Side chains at the interface of a minibinder and an EthD domain

A glutamate stood out on one helix of the target, a bacterial EthD domain-containing protein, as a lone charge in a site rich in alanine. Facing it was a 68-residue minibinder. All structures and outcomes here were computed rather than measured, with each mutation's effect inferred from a predicted interface.

The target sequence was: MIVLSVLYPKSAGSRFDYEYYLTKHMPLAAARFSSMTKSTVMRGVSAPDGSAAAYEVITLLEFPSAEALAADMAAHGAEVTGDVANATDIQPVLQISEVVEPQGNSLDL

The starting binder was: QKVHLSREEKIAVLKTAVEEAKELGPKNPIVMVFQHYARNEQRKAKKDPNFDPEEKRLVDEFFSIVNQ

Modelled complex:
Amino acid sequence: MIVLSVLYPKSAGSRFDYEYYLTKHMPLAAARFSSMTKSTVMRGVSAPDGSAAAYEVITLLEFPSAEALAADMAAHGAEVTGDVANATDIQPVLQISEVVEPQGNSLDL
Amino acid sequence: QKVHLSREEKIAVLKTAVEEAKELGPKNPIVMVFQHYARNEQRKAKKDPNFDPEEKRLVDEFFSIVNQ
């Protein structure tokens, strides 16, 4: 399982329209990325010491494989990534990760 | 959910990756996602003498653009 992390760094003066992002952008992504199995949107609260969060938003997009992610990106990536500008002027940082299971996986907790 | 691509689907993806790399440049987030996929295919090509020649040509073209 592959996770595409979309990290929106928090900066002074940046704009993030949560209503548009949650009600327009993310539904668009779900409608277009047919291989995507789950999405998670996290709003930054703070660093643990109470200082400003490093990221305004962290979005995780789950895909069954690197091939599936590449196909959805090829077919729909320009439309979906182009729509981000309607929600925010923040340039996201992207990371591709594999899910790795620790011993005693959270399903056992 | 679709896990594997057919030969024709892989070729379509790689053609798009080449076009987007030319248009957007190597540091664009979309192109960086294609770099990940193309690197995986490049590794497969090194291990398999029967790797599809058109897929290999497109992978090589993609990296010629992003490594400029």

That glutamate, target E67, formed salt bridges with binder K10 and K44. The binder's opening loop ran past target P64 and S65, and its first helix lay on target A70, A71 and A74. Its second helix covered target L69, M73, G77 and T81 and reached the strand residues L94 and I96. Each mutant was made from, and compared with, the best design so far, which I will call the reference.

We begin with P29L, in the binder's second helix, where proline rested on target L94. Applied to this binder, P29L was predicted to be beneficial for binding, and it entered the reference. The leucine kept L94 and added target P92, so its longer nonpolar side chain probably covered more of that patch.

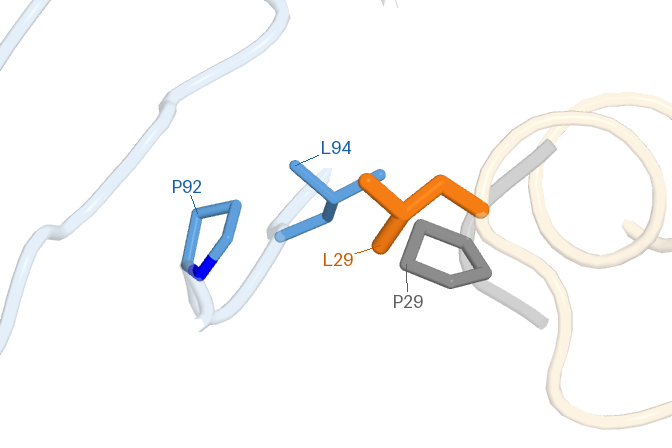
P29L is shown with target P92 and L94, with the old side chain gray, the new one orange and target residues blue. The close-ups each come from a single predicted structure, whose polar contacts are dashed; the text counts only contacts that most of the models share.

Q1N shortened the binder's first residue, which lay against target T37. The predicted effect on the binder's hold was neither tighter nor looser, and the reference stood. Asparagine only grazed target S35, T37 and P64, suggesting that the glutamine's contact had been worth little.

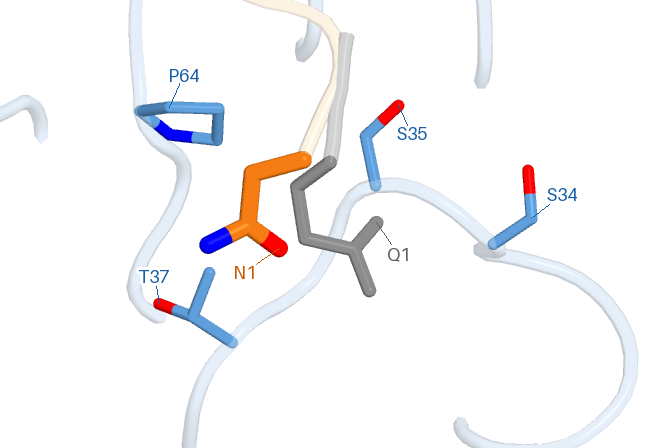
Q1N is shown with target S34, S35, T37 and P64.

L5N+V13I changed two binder positions. Loop residue L5 touched target E67 and A71 and made a backbone hydrogen bond to E67, while V13 sat on target A70, A71 and A74. The pair yielded a far looser binder in the prediction and was dropped. The mutant could not be placed reliably on the target, leaving no contacts to interpret. Asparagine may have removed nonpolar packing, or isoleucine may have crowded the alanines, but neither was tested alone.

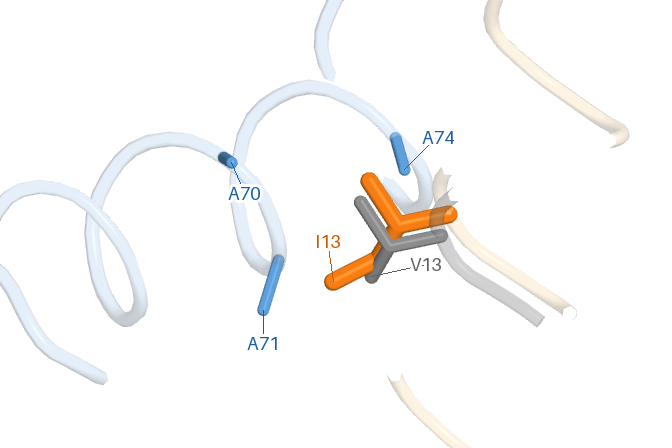
V13I is shown with target A70, A71 and A74.

V3A trimmed a binder loop residue that made a backbone hydrogen bond to target S65. Its predicted affinity was seemingly the same as the reference's, so valine stayed. Alanine preserved the bond and touched target P64, as might be expected where the main chain did the work.

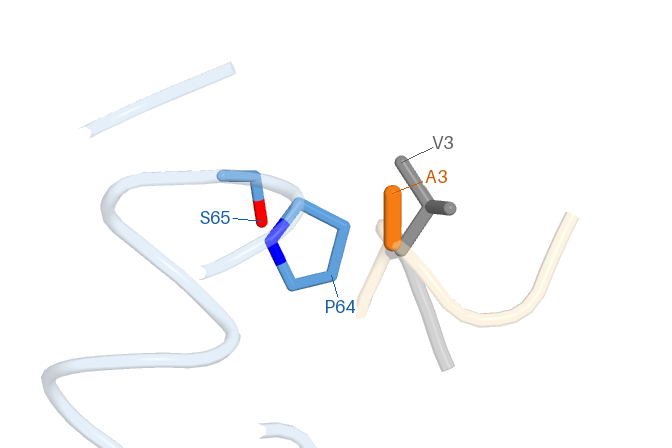
V3A is shown with target P64 and S65.

F34I replaced a ring on the binder's second helix that lay over target M73 and A74. Put simply, F34I made the modelled binder stick less tightly, and it was set aside. Isoleucine met the same residues, so the contacts did not explain the loss. Its branch close to the backbone may have fitted poorly in this helix.

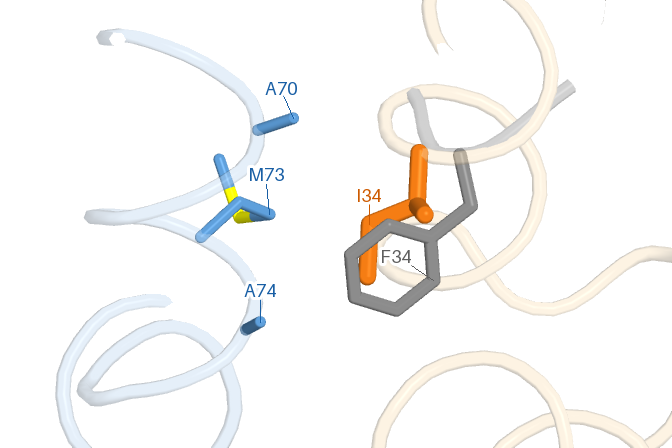
F34I is shown with target A70, M73 and A74.

F34L exchanged that same ring, over target M73 and A74, for leucine. It was predicted to benefit binding and was carried forward. Leucine settled on target A70 and A74, while binder Q1 picked up target P64. Since isoleucine is similarly greasy, shape was the likely difference: leucine branches farther out and may have fitted the alanines better than either alternative.

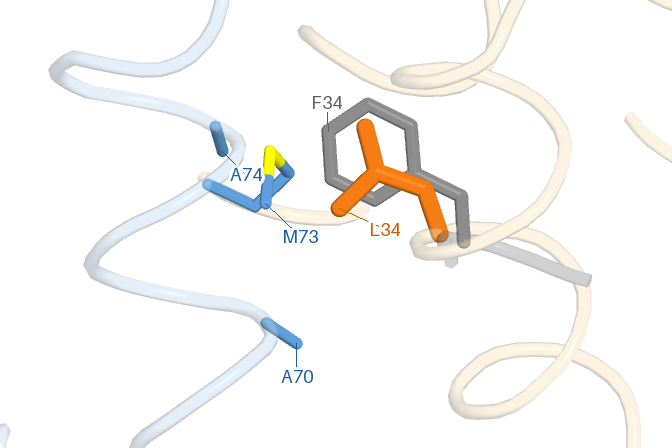
F34L is shown with target A70, M73 and A74.

Y37N, a turn farther along the binder helix, removed a ring that leaned on target E67 and A70. The computed hold was neither tighter nor looser, and tyrosine remained. Asparagine retained only A70, which suggested that tyrosine's contact with the glutamate brought little net benefit.

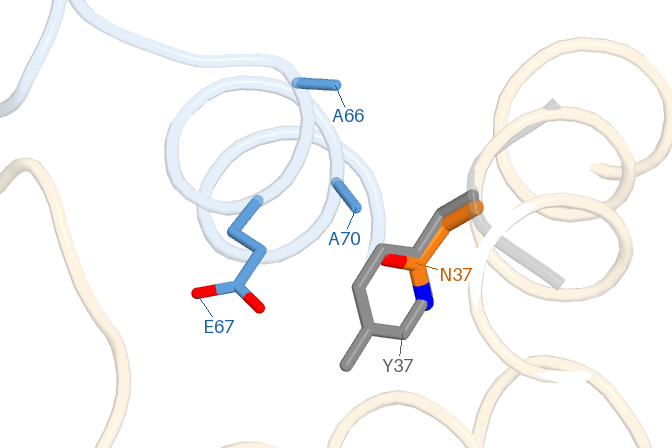
Y37N is shown with target A66, E67 and A70.

Q1S altered the binder's tip, where glutamine now met target T37 and P64. It yielded a binder predicted to be equivalent to the reference and was not kept. Serine touched just P64, so the T37 contact again looked dispensable.

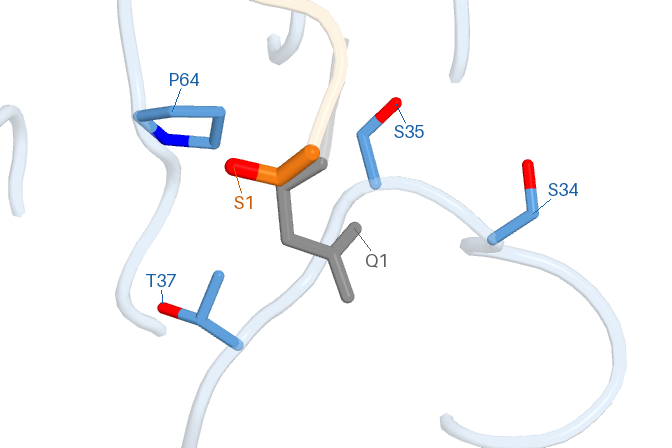
Q1S is shown with target S34, S35, T37 and P64.

E20F+Y37F put a phenylalanine on each of the two binder helices at the interface. E20 had no lasting target contact, and Y37 lay against target E67 and A70. This mutant's predicted affinity was higher, and it became the reference. F20 brushed target A74 and A78, while F37 kept the tyrosine's partners. Shedding a charge near alanines, or a hydroxyl at the interface, could have suited this largely nonpolar surface, but the credit could not be divided.

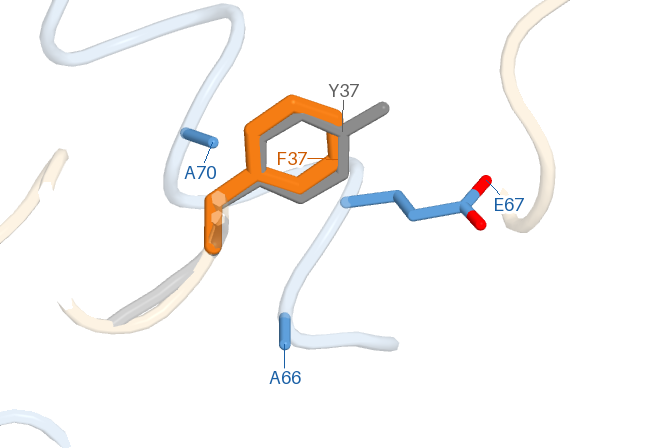
Y37F is shown with target A66, E67 and A70.

L29P restored proline where the binder's leucine spanned target P92 and L94. Put simply, the binder was expected to stick just as before, and leucine stayed. Proline held only L94. Leucine's earlier advantage thus seemed to depend on the surrounding sequence, perhaps mattering less once other positions had changed.

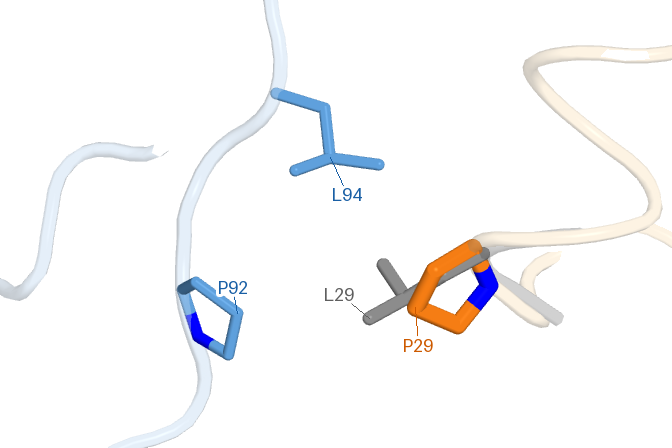
L29P is shown with target P92 and L94.

H4T changed a binder loop residue that only skimmed target E67. Applied to this binder, it was predicted to be neutral, leaving the reference unchanged. Threonine skimmed E67 too, so neither side chain appeared to contribute much.

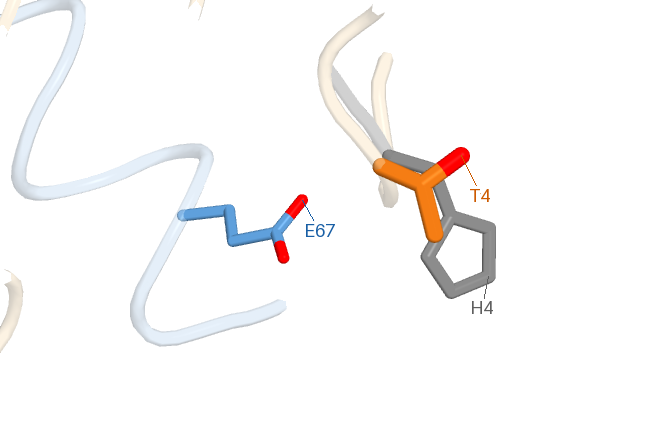
H4T is shown with target E67.

F20L+L29P changed binder F20, lightly touching target A74 and A78, together with L29, resting on target P92 and L94. The effect on the modelled hold was to loosen it, and the pair was rejected. L20 found no steady partner, and P29 scarcely reached L94. Because L29P alone had been neutral in this reference, losing the ring was the likely cause, either by itself or in combination with the proline.

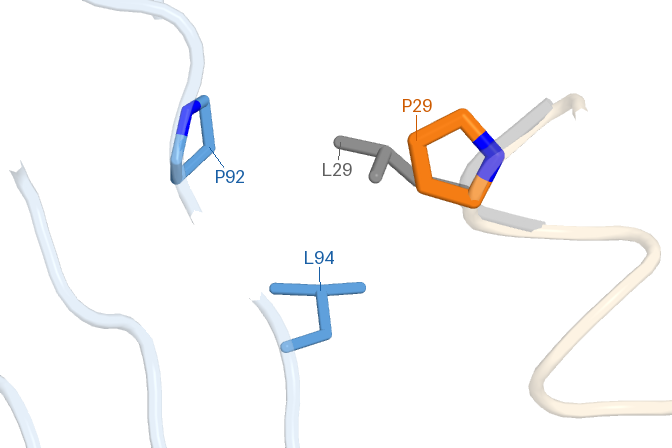
L29P, from F20L+L29P, is shown with target P92 and L94.

M32Q placed a polar amide on the binder's second helix, where methionine had made no consistent target contact. It yielded a tighter predicted binder, which became the reference. Glutamine just reached target L94, and binder L29 gained contact with target T81. So faint a direct contact explained little, and the benefit may have come from a small shift in how the helix sat.

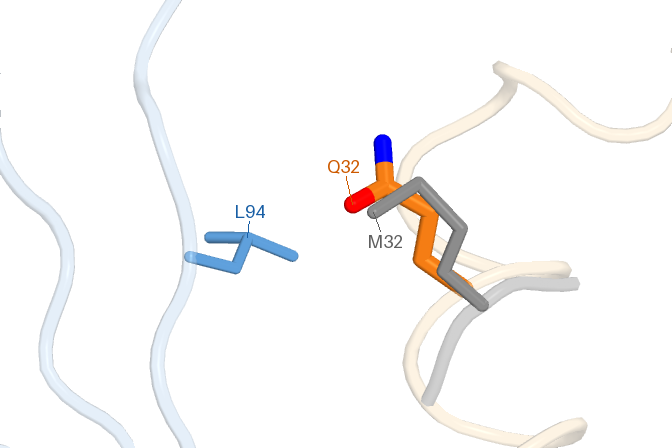
M32Q is shown with target L94.

K2Q+I30R combined a loop mutation with a helix mutation. Binder K2 grazed target S35, P64, S65 and A68, while I30 nestled against target M73, G77 and A78. The mutant's computed affinity was lower than the reference's, and it was discarded. Q2 grazed the same residues except S35, and R30 kept isoleucine's partners, but binder L29 lost target T81. A long, charged arginine plausibly suited this nonpolar spot poorly, although K2Q could have contributed.

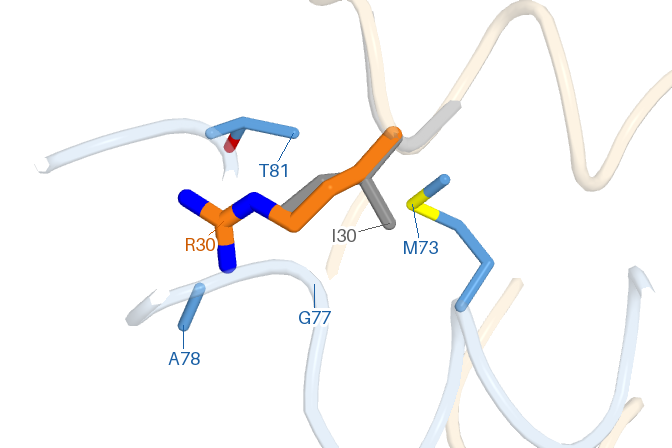
I30R is shown with target M73, G77, A78 and T81.

I30Y changed only that binder isoleucine, on target M73, G77 and A78. Put simply, it was predicted to make the binder stick far less tightly, so isoleucine remained. Tyrosine kept those neighbours and even hydrogen-bonded to the backbone of M73 and A74, yet binder L29 lost target T81 and binder V33 lost target L4. The bulky ring probably propped the helix away, costing more than the new bonds returned.

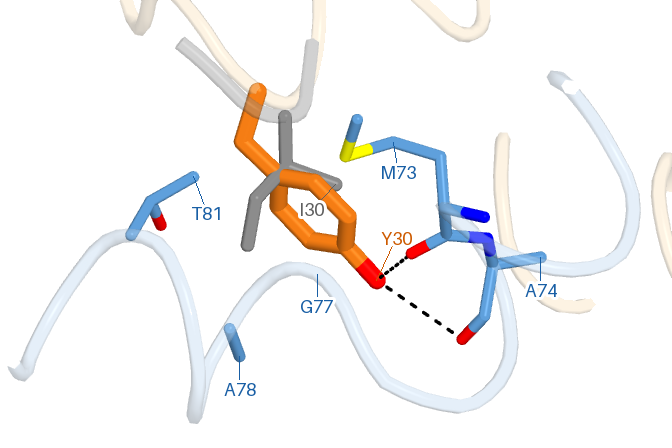
I30Y is shown with target M73, A74, G77, A78 and T81.

F20Y added a hydroxyl to the binder ring that brushed target A74 and A78. It was predicted to be neutral for binding, and phenylalanine was retained. Tyrosine made the same light contacts, consistent with an edge position where either ring could reach and a hydroxyl could face water.

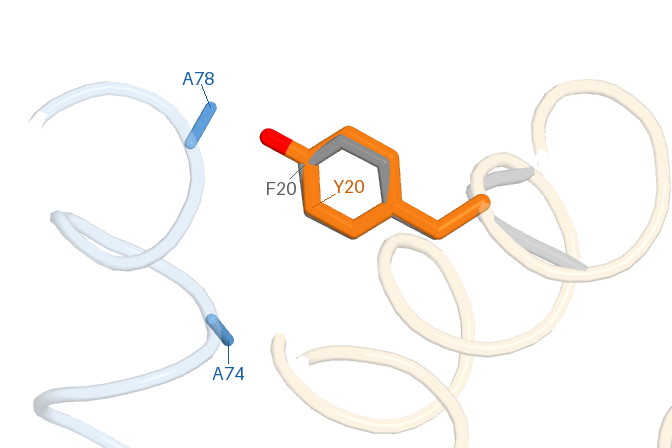
F20Y is shown with target A74 and A78.

Q1T returned to the binder's tip, by now only loosely touching target S35, T37 and P64. The predicted hold was neither tighter nor looser, and the reference stood. Threonine rested on P64, but like asparagine and serine it made no clear difference, perhaps because a chain end moves freely.

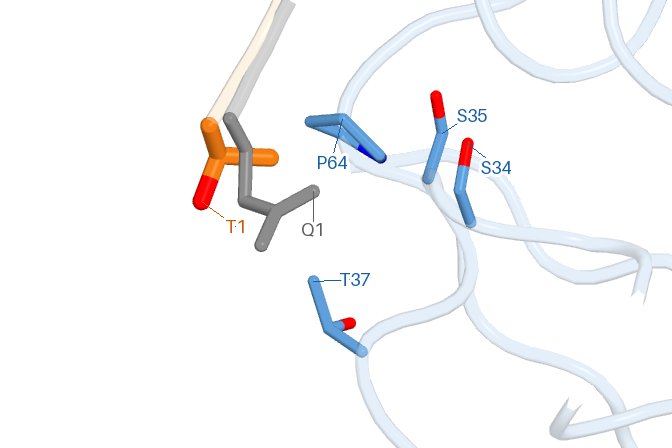
Q1T is shown with target S34, S35, T37 and P64.

The best design in the series therefore carried E20F+P29L+M32Q+F34L+Y37F. Its predicted binding ranked far above the starting binder's, and its interface was modelled with confidence.

Its sequence was: QKVHLSREEKIAVLKTAVEFAKELGPKNLIVQVLQHFARNEQRKAKKDPNFDPEEKRLVDEFFSIVNQ

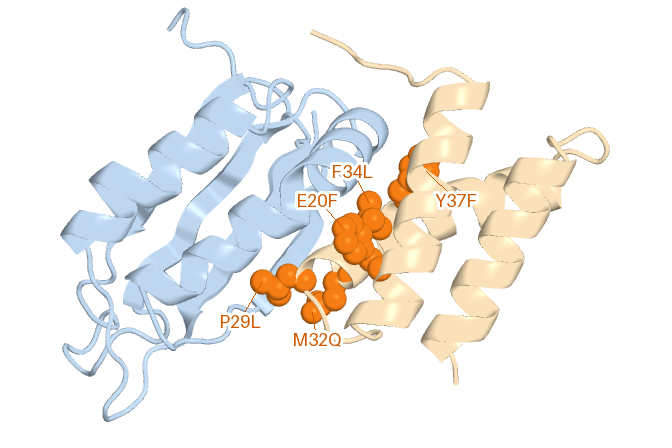
The whole final complex is shown with the target pale blue, the binder pale orange and side chains that differ from the start as orange spheres.

So what did this target want from a binder? The predictions favored a closely fitted nonpolar face over its alanine-rich helical surface, built from binder L5, V13, I30, V33, L34 and F37, with T16 and H36 alongside. Binder K10 and K44 paired with target E67, and the opening loop supplied backbone hydrogen bonds to target S65 and E67. The lysines were never varied, nor was binder E41, whose like charge remained near E67, so their worth was untested.

On the binder, the predictions favored leucine at 34 over phenylalanine or isoleucine, a compact isoleucine at 30, and apparently an aromatic ring at 20. Glutamine was preferred to methionine at 32. Leucine at 29 extended the interface to target T81 and P92, though its advantage varied with context, and phenylalanine at 37 was favored only as part of a pair. Positions 1, 3 and 4 tolerated the smaller residues tried. The things to avoid, by these predictions, were tyrosine at 30, probably arginine there too, isoleucine at 34, and the combinations L5N+V13I and F20L+L29P. On this surface of small side chains, a matching shape seemed to count for more than extra bulk or added hydrogen bonds.